The binder covered a two-part surface on its target, an ArpU family transcriptional regulator, represented here by what may be a single domain. One part was a loop rich in nonpolar side chains. The other was a helical patch, with its adjoining turns, where aromatic and charged residues lay side by side. The starting design was a 92-residue minibinder that faced this surface mainly with its first two helices. All structures and binding effects described here were computed, with a model judging each interface, and none was measured.

Target sequence: MKLDTKATIEGITEVLEHYKTLKKIAGDNYVSKITAVFSFEPRSYTGTVRNPIEEHIVRQETARSYMDKIEQAINKIRDPYYRQVLIEKYVKSNISDIAIYMDLEYSSTEFYRLLDKAKIEFAHYYDGGSFLKYEKGKSVKDLFDFLGEL

Starting binder sequence: SLRRHARNLRALFAYYRALMDEPGRSFVDVRRLLFIFVKEMLMVLRNPGFARRDQDEAIRFIERVKAAGSFGELDEIIREVEEFLEELEASH

Computed backbone of the complex, before any changes:
Amino acid sequence: MKLDTKATIEGITEVLEHYKTLKKIAGDNYVSKITAVFSFEPRSYTGTVRNPIEEHIVRQETARSYMDKIEQAINKIRDPYYRQVLIEKYVKSNISDIAIYMDLEYSSTEFYRLLDKAKIEFAHYYDGGSFLKYEKGKSVKDLFDFLGEL
Amino acid sequence: SLRRHARNLRALFAYYRALMDEPGRSFVDVRRLLFIFVKEMLMVLRNPGFARRDQDEAIRFIERVKAAGSFGELDEIIREVEEFLEELEASH
């Protein structure tokens, strides 16, 4: 079964692009949980019982939950180059792609190749790999061929 | 906890050191790895509870790494980062 890298990158790029909007909804009191980390324990959102609450508080907590998922996936990336380009482009305040790759001393070609690889790595860790896309039409048929006719 | 963050930073630096020590790493690659680490360290030190002086030290490390022109200068910075992280963990 072969990964569809283009479809996978397109899917998780949309997720990553919403991080800054989620940060606005989460409010000024949210502190990023991105750590420079080899974590030996998975982090999970643990919901608490809420009082009857206003809709903006539910939206804040929902945004914080999704931000936590994104940050957990970034924290699992071991490659320093992958982790840093994702942080610089999607987590930190708006700076241009040119400013990012000049600061990191990459050519534009190197930067975008690295960014694509970092996005594939992110997709493996995000939400249990639910955004991974595979080439259509072959995997199910190939599995039946492999197992033989039942 | 602040102690866990400090311990995690030390573990991460050991990983970066292993990468920087790989045969065939160019000066530019070693400087870039060290630069990425000290930027990640600053992000961790901006969590509430860490002293402002620790953030200021990380900023000075970032500036020194960008200005470094030799392996000898990088080695000096690496030793000082190691000492800084040891003190950071010991103080929490």

Each variant was built on the baseline, meaning the best design up to that point, and compared with it.

The first variant combined R25P and K39R, and predicted binding was greatly reduced. Binder Lys39, on helix 2, had formed salt bridges with target Glu88 and Asp103, close to the like charge of target Lys92. Arginine kept the charge but may have been too bulky for that spot. Proline could also have distorted the binder loop where Arg25 had grazed target Tyr81. The model could not place the variant reliably, so neither explanation could be checked.

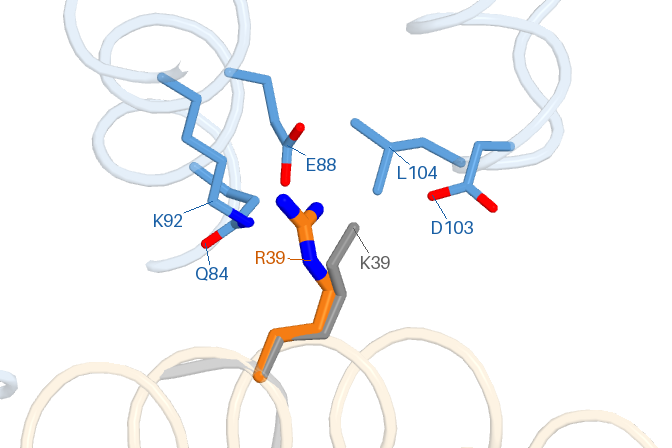
K39R, overlaid on the baseline pose near target Glu88, Lys92 and Asp103, with the old side chain gray, the new one orange and target residues blue. In every panel, a dashed line is a polar contact in that particular model; the text goes by what most predictions agree on, which may be fewer bonds.

A variant with L12D, R31I, K39Q and N47Q ranked far lower and had no dependable bound structure. Binder Leu12, on helix 1, had rested against target Ala36 and Phe38, a nonpolar setting poorly suited to aspartate. The substitutions at Arg31 and Lys39 removed positive charges that had paired with target Glu105, and with Glu88 and Asp103, respectively. Binder Asn47 had only brushed the target loop. Several of these changes could have contributed.

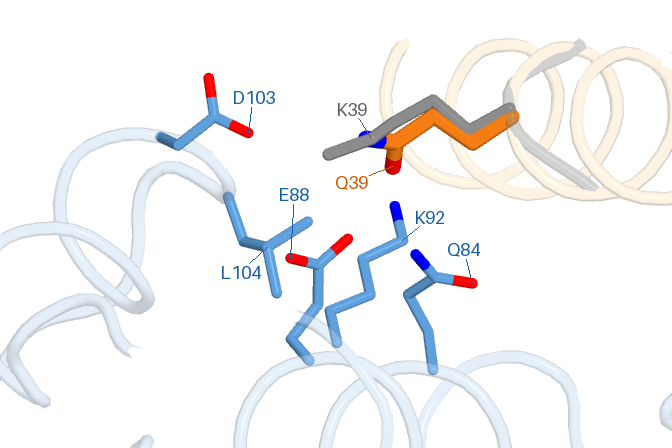
K39Q, overlaid on the baseline pose beside target Glu88, Lys92 and Asp103.

Y16T alone came out far behind in the prediction. Binder Tyr16 had lain against target Pro80 and hydrogen-bonded to Arg83. No reliable pose emerged, but the short, branched threonine probably could not span the distance from helix 1 to the proline, and it is also less comfortable in a helix.

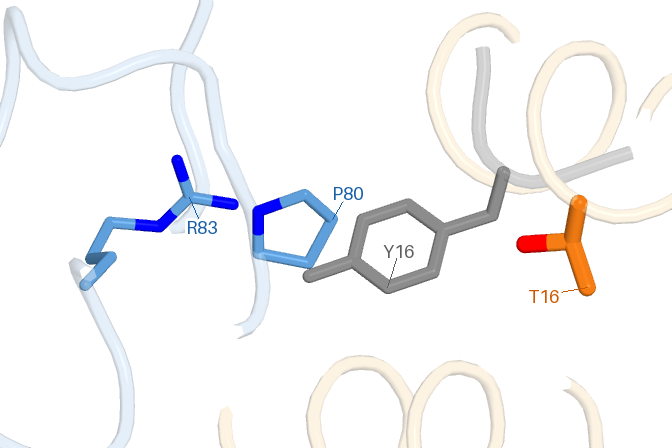
Y16T, overlaid on the baseline pose with target Pro80 and Arg83.

With E40W, predicted binding was sharply reduced. Binder Glu40 had bridged the two parts of the site, touching target Ala36 in the loop while forming a salt bridge with Arg83 in the helical patch. Tryptophan offered no negative charge and much more bulk. Either could explain why the model no longer settled on a binding arrangement.

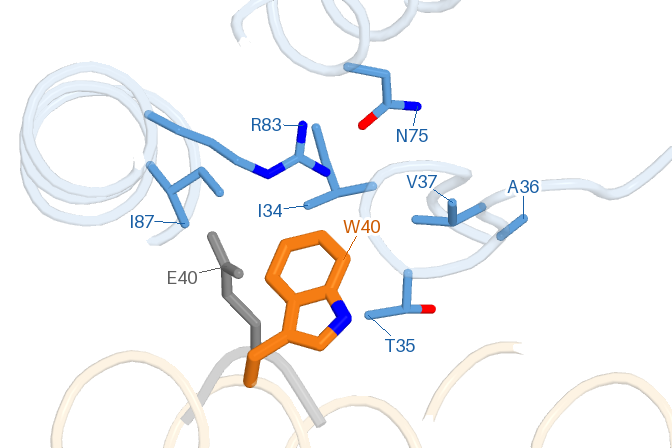
E40W among target Ile34, Ala36, Arg83 and Ile87.

The pair D29E and R32E ranked much lower, leaving the binder's placement uncertain. Binder Asp29 had made only slight contact with target Tyr81. Arg32 had lain against target Tyr81 and Tyr106 and hydrogen-bonded to the backbone of Leu104 and Glu105. Glutamate cannot donate hydrogen bonds to backbone carbonyls, and it would bring negative charge near Glu105. The charge reversal was therefore the likelier cause, although it was not tested alone.

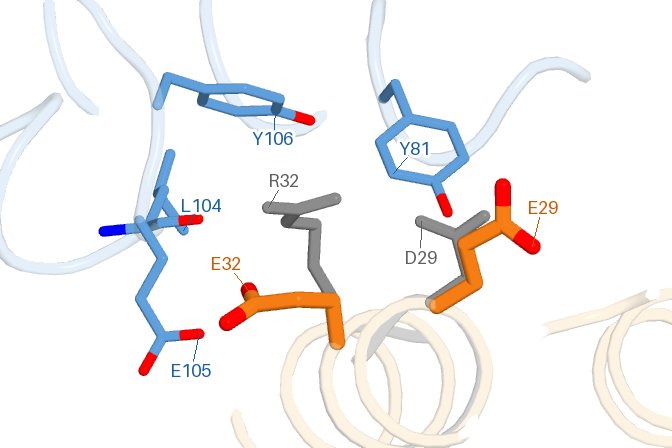
R32E and D29E, overlaid on the baseline pose near target Tyr81, Leu104, Glu105 and Tyr106.

I36N with N47Q also fell far behind in the prediction and gave no trustworthy complex. Binder Ile36 had nestled against target Tyr81 and Gln84, and asparagine would put a polar amide in place of that hydrophobic contact. This seemed more consequential than lengthening binder Asn47, which lay at the fringe by target Val31 and Ser32, but the two effects were not separated.

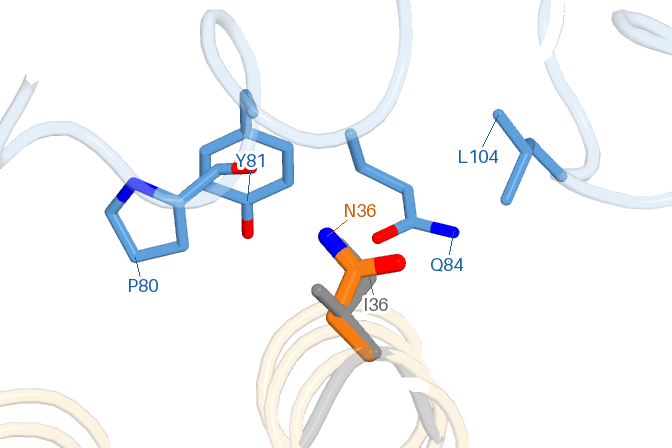
I36N, overlaid on the baseline pose with target Pro80, Tyr81, Gln84 and Leu104.

V28K and P48F together improved predicted binding, and this variant became the baseline. Binder Val28 had made no consistent contact, whereas lysine just reached target Glu105, a complementary charge. At the far end of helix 2, Phe48 touched target Val31 as Pro48 had, while offering a larger nonpolar surface and a backbone better suited to a helix. Binder Met43 lost its contact with target Lys92. These small shifts did not reveal which substitution mattered more.

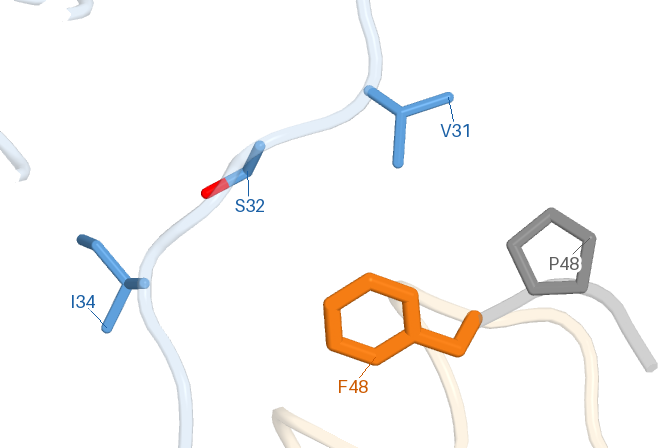
P48F beside target Val31, Ser32 and Ile34.

R4Y with Y16F ranked about level with the new baseline and was not kept. Binder position 4 traded a salt bridge to target Glu41 for an aromatic contact with Phe40, and binder Phe48 picked up target Thr35. Phe16 still covered target Pro80, and Tyr16 had shown no hydrogen bond to Arg83 in this baseline. Set beside the threonine result, this suggested that the ring mattered more than the hydroxyl.

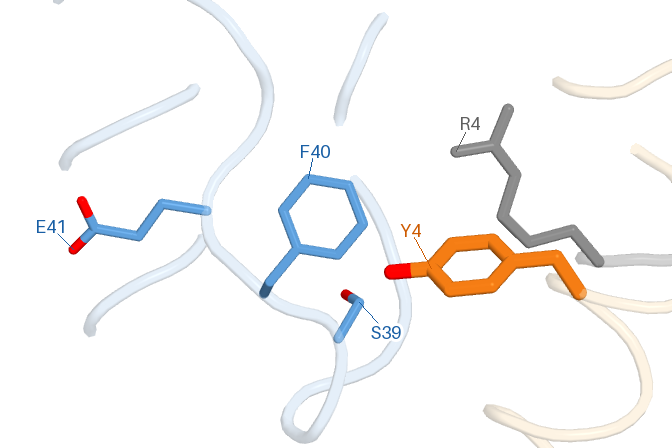
R4Y next to target Ser39, Phe40 and Glu41.

The combination of F35L, E40G, N47M and K66N greatly reduced predicted binding, and no credible pose remained. Binder Phe35 had leaned on target Asp103 and Leu104, and Lys66 had reached from helix 3 to the Asp103 backbone, so both replacements shortened side chains at the same patch. Glycine at position 40 removed the partner for target Arg83 and may have loosened helix 2. Methionine replaced an asparagine that only skimmed the target loop. The loss could not be assigned to any one change.

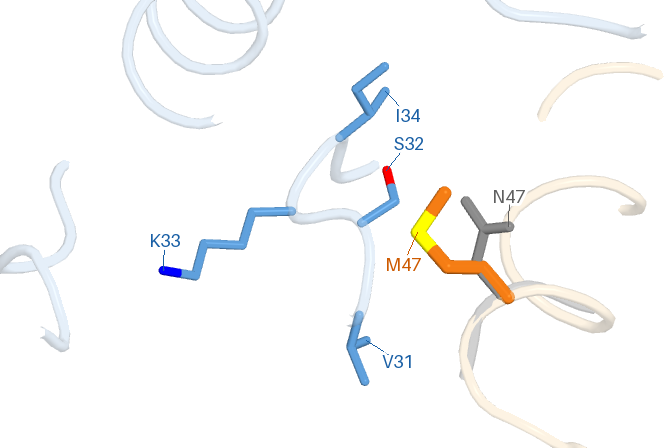
N47M, overlaid on the baseline pose along target Val31, Ser32, Lys33 and Ile34.

L12V left predicted binding essentially unchanged, so leucine stayed. Binder Leu12 had touched target Ala36 and Phe38, while valine touched Ala36 and Val37. Elsewhere, binder Asn47 and Phe48 gained contacts with target Ser32 and Thr35, respectively. The loop apparently accepted a smaller side chain here when it remained nonpolar.

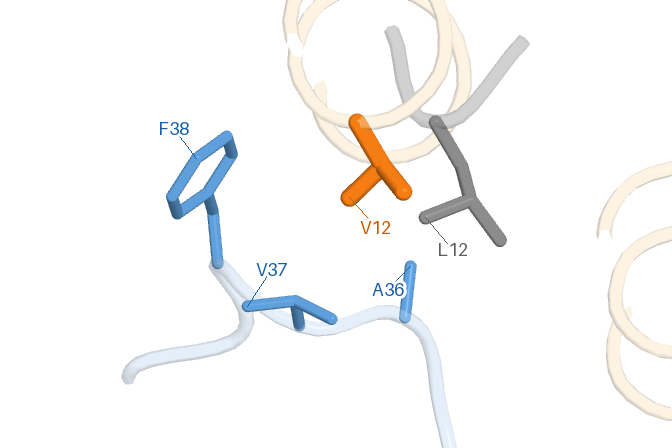
L12V against target Ala36, Val37 and Phe38.

V44T ranked much the same as the baseline and was not adopted. Binder Val44 had sat against target Ala36, whereas the similarly shaped threonine lightly touched Thr35. Its hydroxyl found no hydrogen-bond partner on the target in this structure, but seemed to cost little.

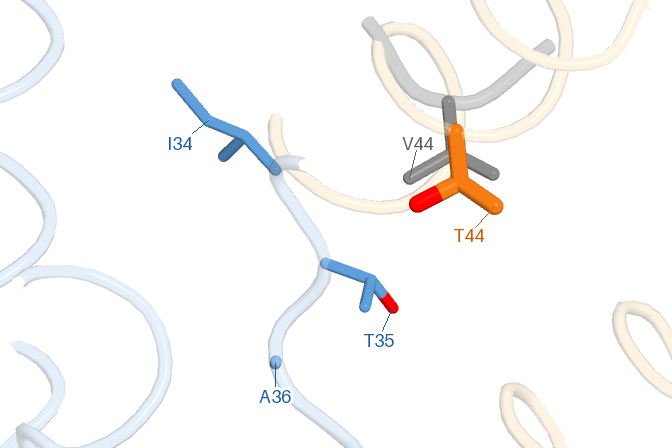
V44T beside target Ile34, Thr35 and Ala36.

K39P came out far behind in the prediction, without a reliable docking position. It removed the binder's charge that had paired with target Glu88 and Asp103. It also placed proline, which cannot donate a backbone hydrogen bond, within helix 2. The result could thus have reflected a damaged helix as much as lost salt bridges.

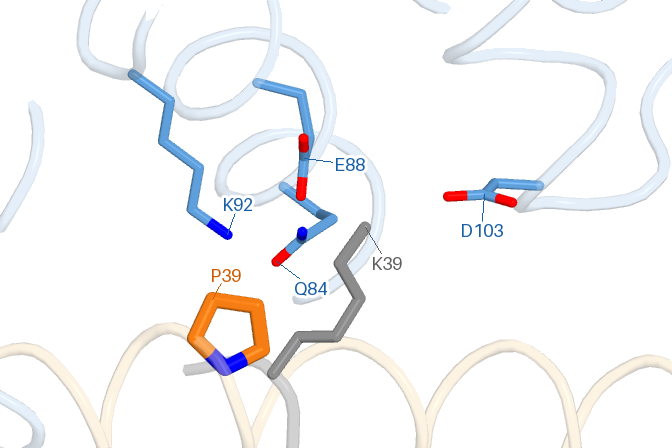
K39P, overlaid on the baseline pose near target Glu88, Lys92 and Asp103.

A variant carrying N8S, L12V, Y16I and L19V ranked far lower and could not be positioned with confidence. All four shrank side chains on binder helix 1, where Asn8 had met target Val37, Leu12 had met Ala36 and Phe38, and Tyr16 and Leu19 had shared Pro80. Since L12V alone had been tolerated, the cause presumably lay in the other substitutions or their accumulation. Thinner coverage of Pro80 was consistent with the Y16T result.

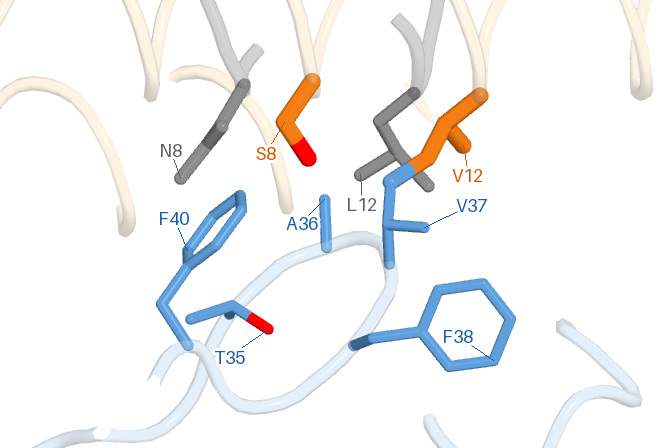
L12V and N8S along target Ala36, Val37, Phe38 and Phe40.

L33A together with N47H reduced predicted binding severely, and the bound arrangement became uncertain. Binder Leu33 had covered target Pro80 and Tyr81, which alanine would probably be too short to reach. Histidine added a ring where binder Asn47 had only grazed target Val31, Ser32 and Ile34. The lost hydrophobic contact was a plausible cause, though a poor fit for histidine could not be excluded.

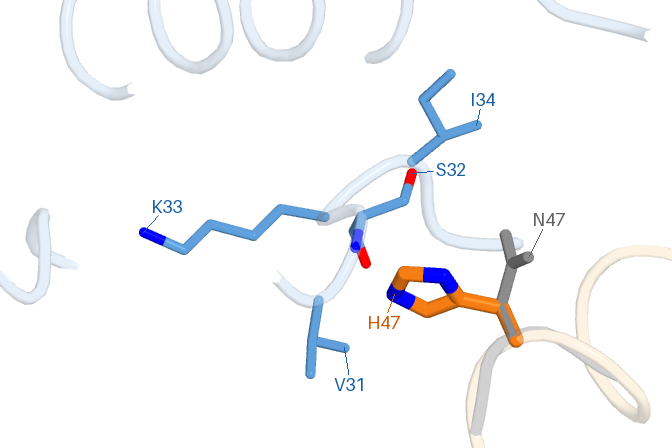
N47H, overlaid on the baseline pose by target Val31, Ser32, Lys33 and Ile34.

The set L9V, F35L, E40R and F48H ranked far below the baseline, with no convincing complex. Arginine at binder position 40 would face target Arg83, turning attraction into likely repulsion. The other substitutions trimmed Leu9 near target Ala36 and Val37, shrank Phe35 beside target Leu104, and made the ring against target Val31 more polar. E40R was not isolated, but the result agreed with those for tryptophan and glycine at that position.

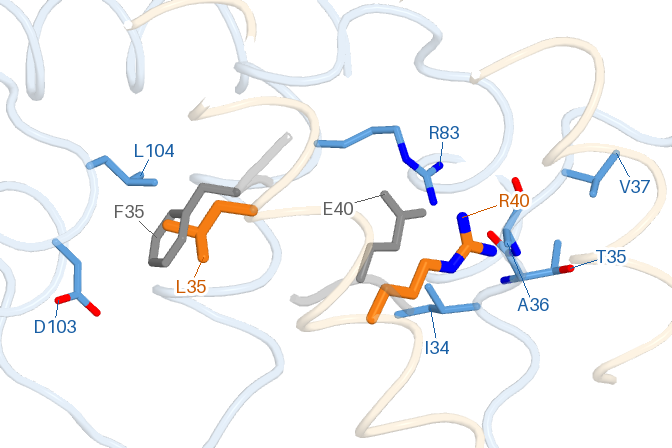
E40R and F35L with target Ala36, Arg83, Asp103 and Leu104.

H5L, N8G, M43L and V44T together improved predicted binding by a large margin and formed the next baseline. Binder His5 had lacked a stable contact, whereas leucine settled against target Val37 and Phe38, a good nonpolar match. Gly8 retained only a trace of the Val37 contact that Asn8 had made, perhaps letting helix 1 approach more closely: binder Leu9 now pressed against Val37, and Leu12 reached target Phe40.

On helix 2 of the same variant, Leu43 kept the methionine's contacts with target Ile34 and Ile87. Thr44 exchanged the valine's contact with target Ala36 for a contact and hydrogen bond with Thr35, and binder Asn47 gained a hydrogen bond to target Ser32. V44T alone had made no real difference, so the gain apparently needed at least one of the other substitutions. The new contacts all lay along the target loop.

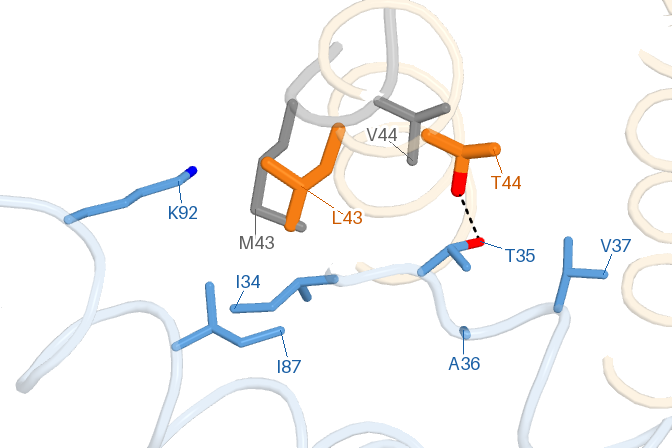
M43L and V44T with target Ile34, Thr35, Ala36 and Ile87.

With R4Q, A11P, Y16Q and K39D, the design dropped far behind in the prediction and lost its well-defined pose. Binder Arg4 had paired with target Glu41, though near the like-charged Arg43, and Tyr16 had contacted target Pro80 and Arg83. Glutamine supplied neither the charge nor the ring. Proline probably disturbed helix 1 where Ala11 had skirted target Phe40, and Asp39 would face the acidic target residues Glu88 and Asp103. Any of these might have contributed.

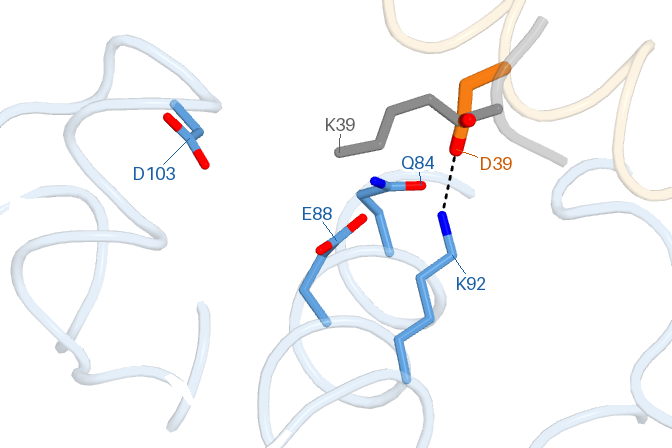
K39D facing target Glu88, Lys92 and Asp103.

A11E ranked higher and was kept. Binder Ala11 had made marginal contact with target Phe40, and glutamate made equally marginal contact with Phe38, while binder Tyr16 lost its hydrogen bond to target Arg83. The contacts did not explain the improvement.

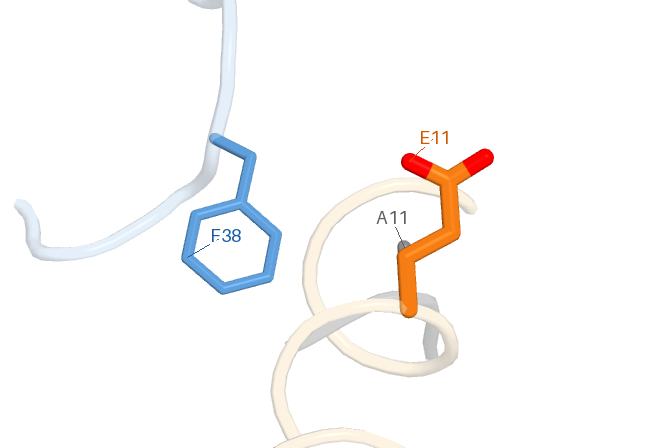
A11E near target Phe38.

That variant was the best overall. It carried H5L, N8G, A11E, V28K, M43L, V44T and P48F, had a confidently modelled interface, and came out far ahead of the starting design in predicted binding.

Final binder sequence: SLRRLARGLRELFAYYRALMDEPGRSFKDVRRLLFIFVKEMLLTLRNFGFARRDQDEAIRFIERVKAAGSFGELDEIIREVEEFLEELEASH

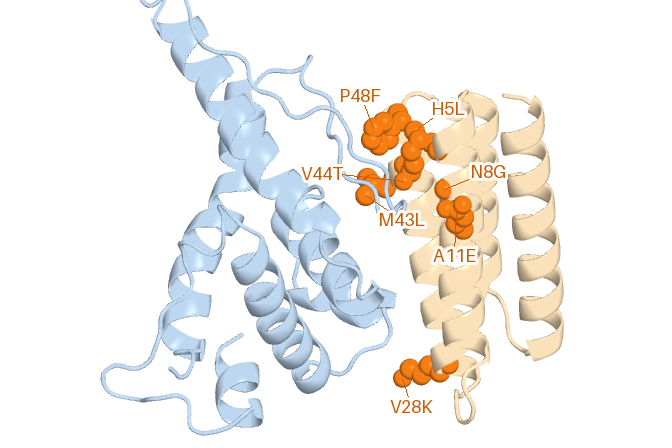
The final complex, with the target pale blue, the binder pale orange and side chains that differ from the start as orange spheres.

Taken together, the predictions favored a binder that preserved its contacts with the helical patch while covering more of the target loop. Around target Pro80 and Tyr81, that meant an aromatic ring at binder position 16 and sizeable hydrophobic side chains at 19, 33 and 36, with Phe35 beside target Leu104. The preferred charges were glutamate at binder position 40 for target Arg83, lysine at 39 for Glu88 and Asp103, and arginine at 32 for the backbone of Leu104 and Glu105. Binder Lys28, Arg31 and Lys66 added positive charge along the same acidic edge.

Along the loop, the best-ranked design placed leucines at binder positions 5, 9 and 12 against target Ala36, Val37, Phe38 and Phe40, with a small residue at 8, and Tyr15 also met Phe38. Binder Leu43 covered target Ile34 and Ile87, Thr44 and Asn47 hydrogen-bonded to target Thr35 and Ser32, and Phe48 ended up against target Lys33, Thr35, Phe40 and Pro42. The predictions disfavored reversing the paired charges, shrinking the side chains over Pro80 and Tyr81 or making them polar, and introducing proline within the contacting helices. Single substitutions supported these preferences most directly at binder positions 16, 39 and 40, while most of the rest were inferred from contacts and combined substitutions.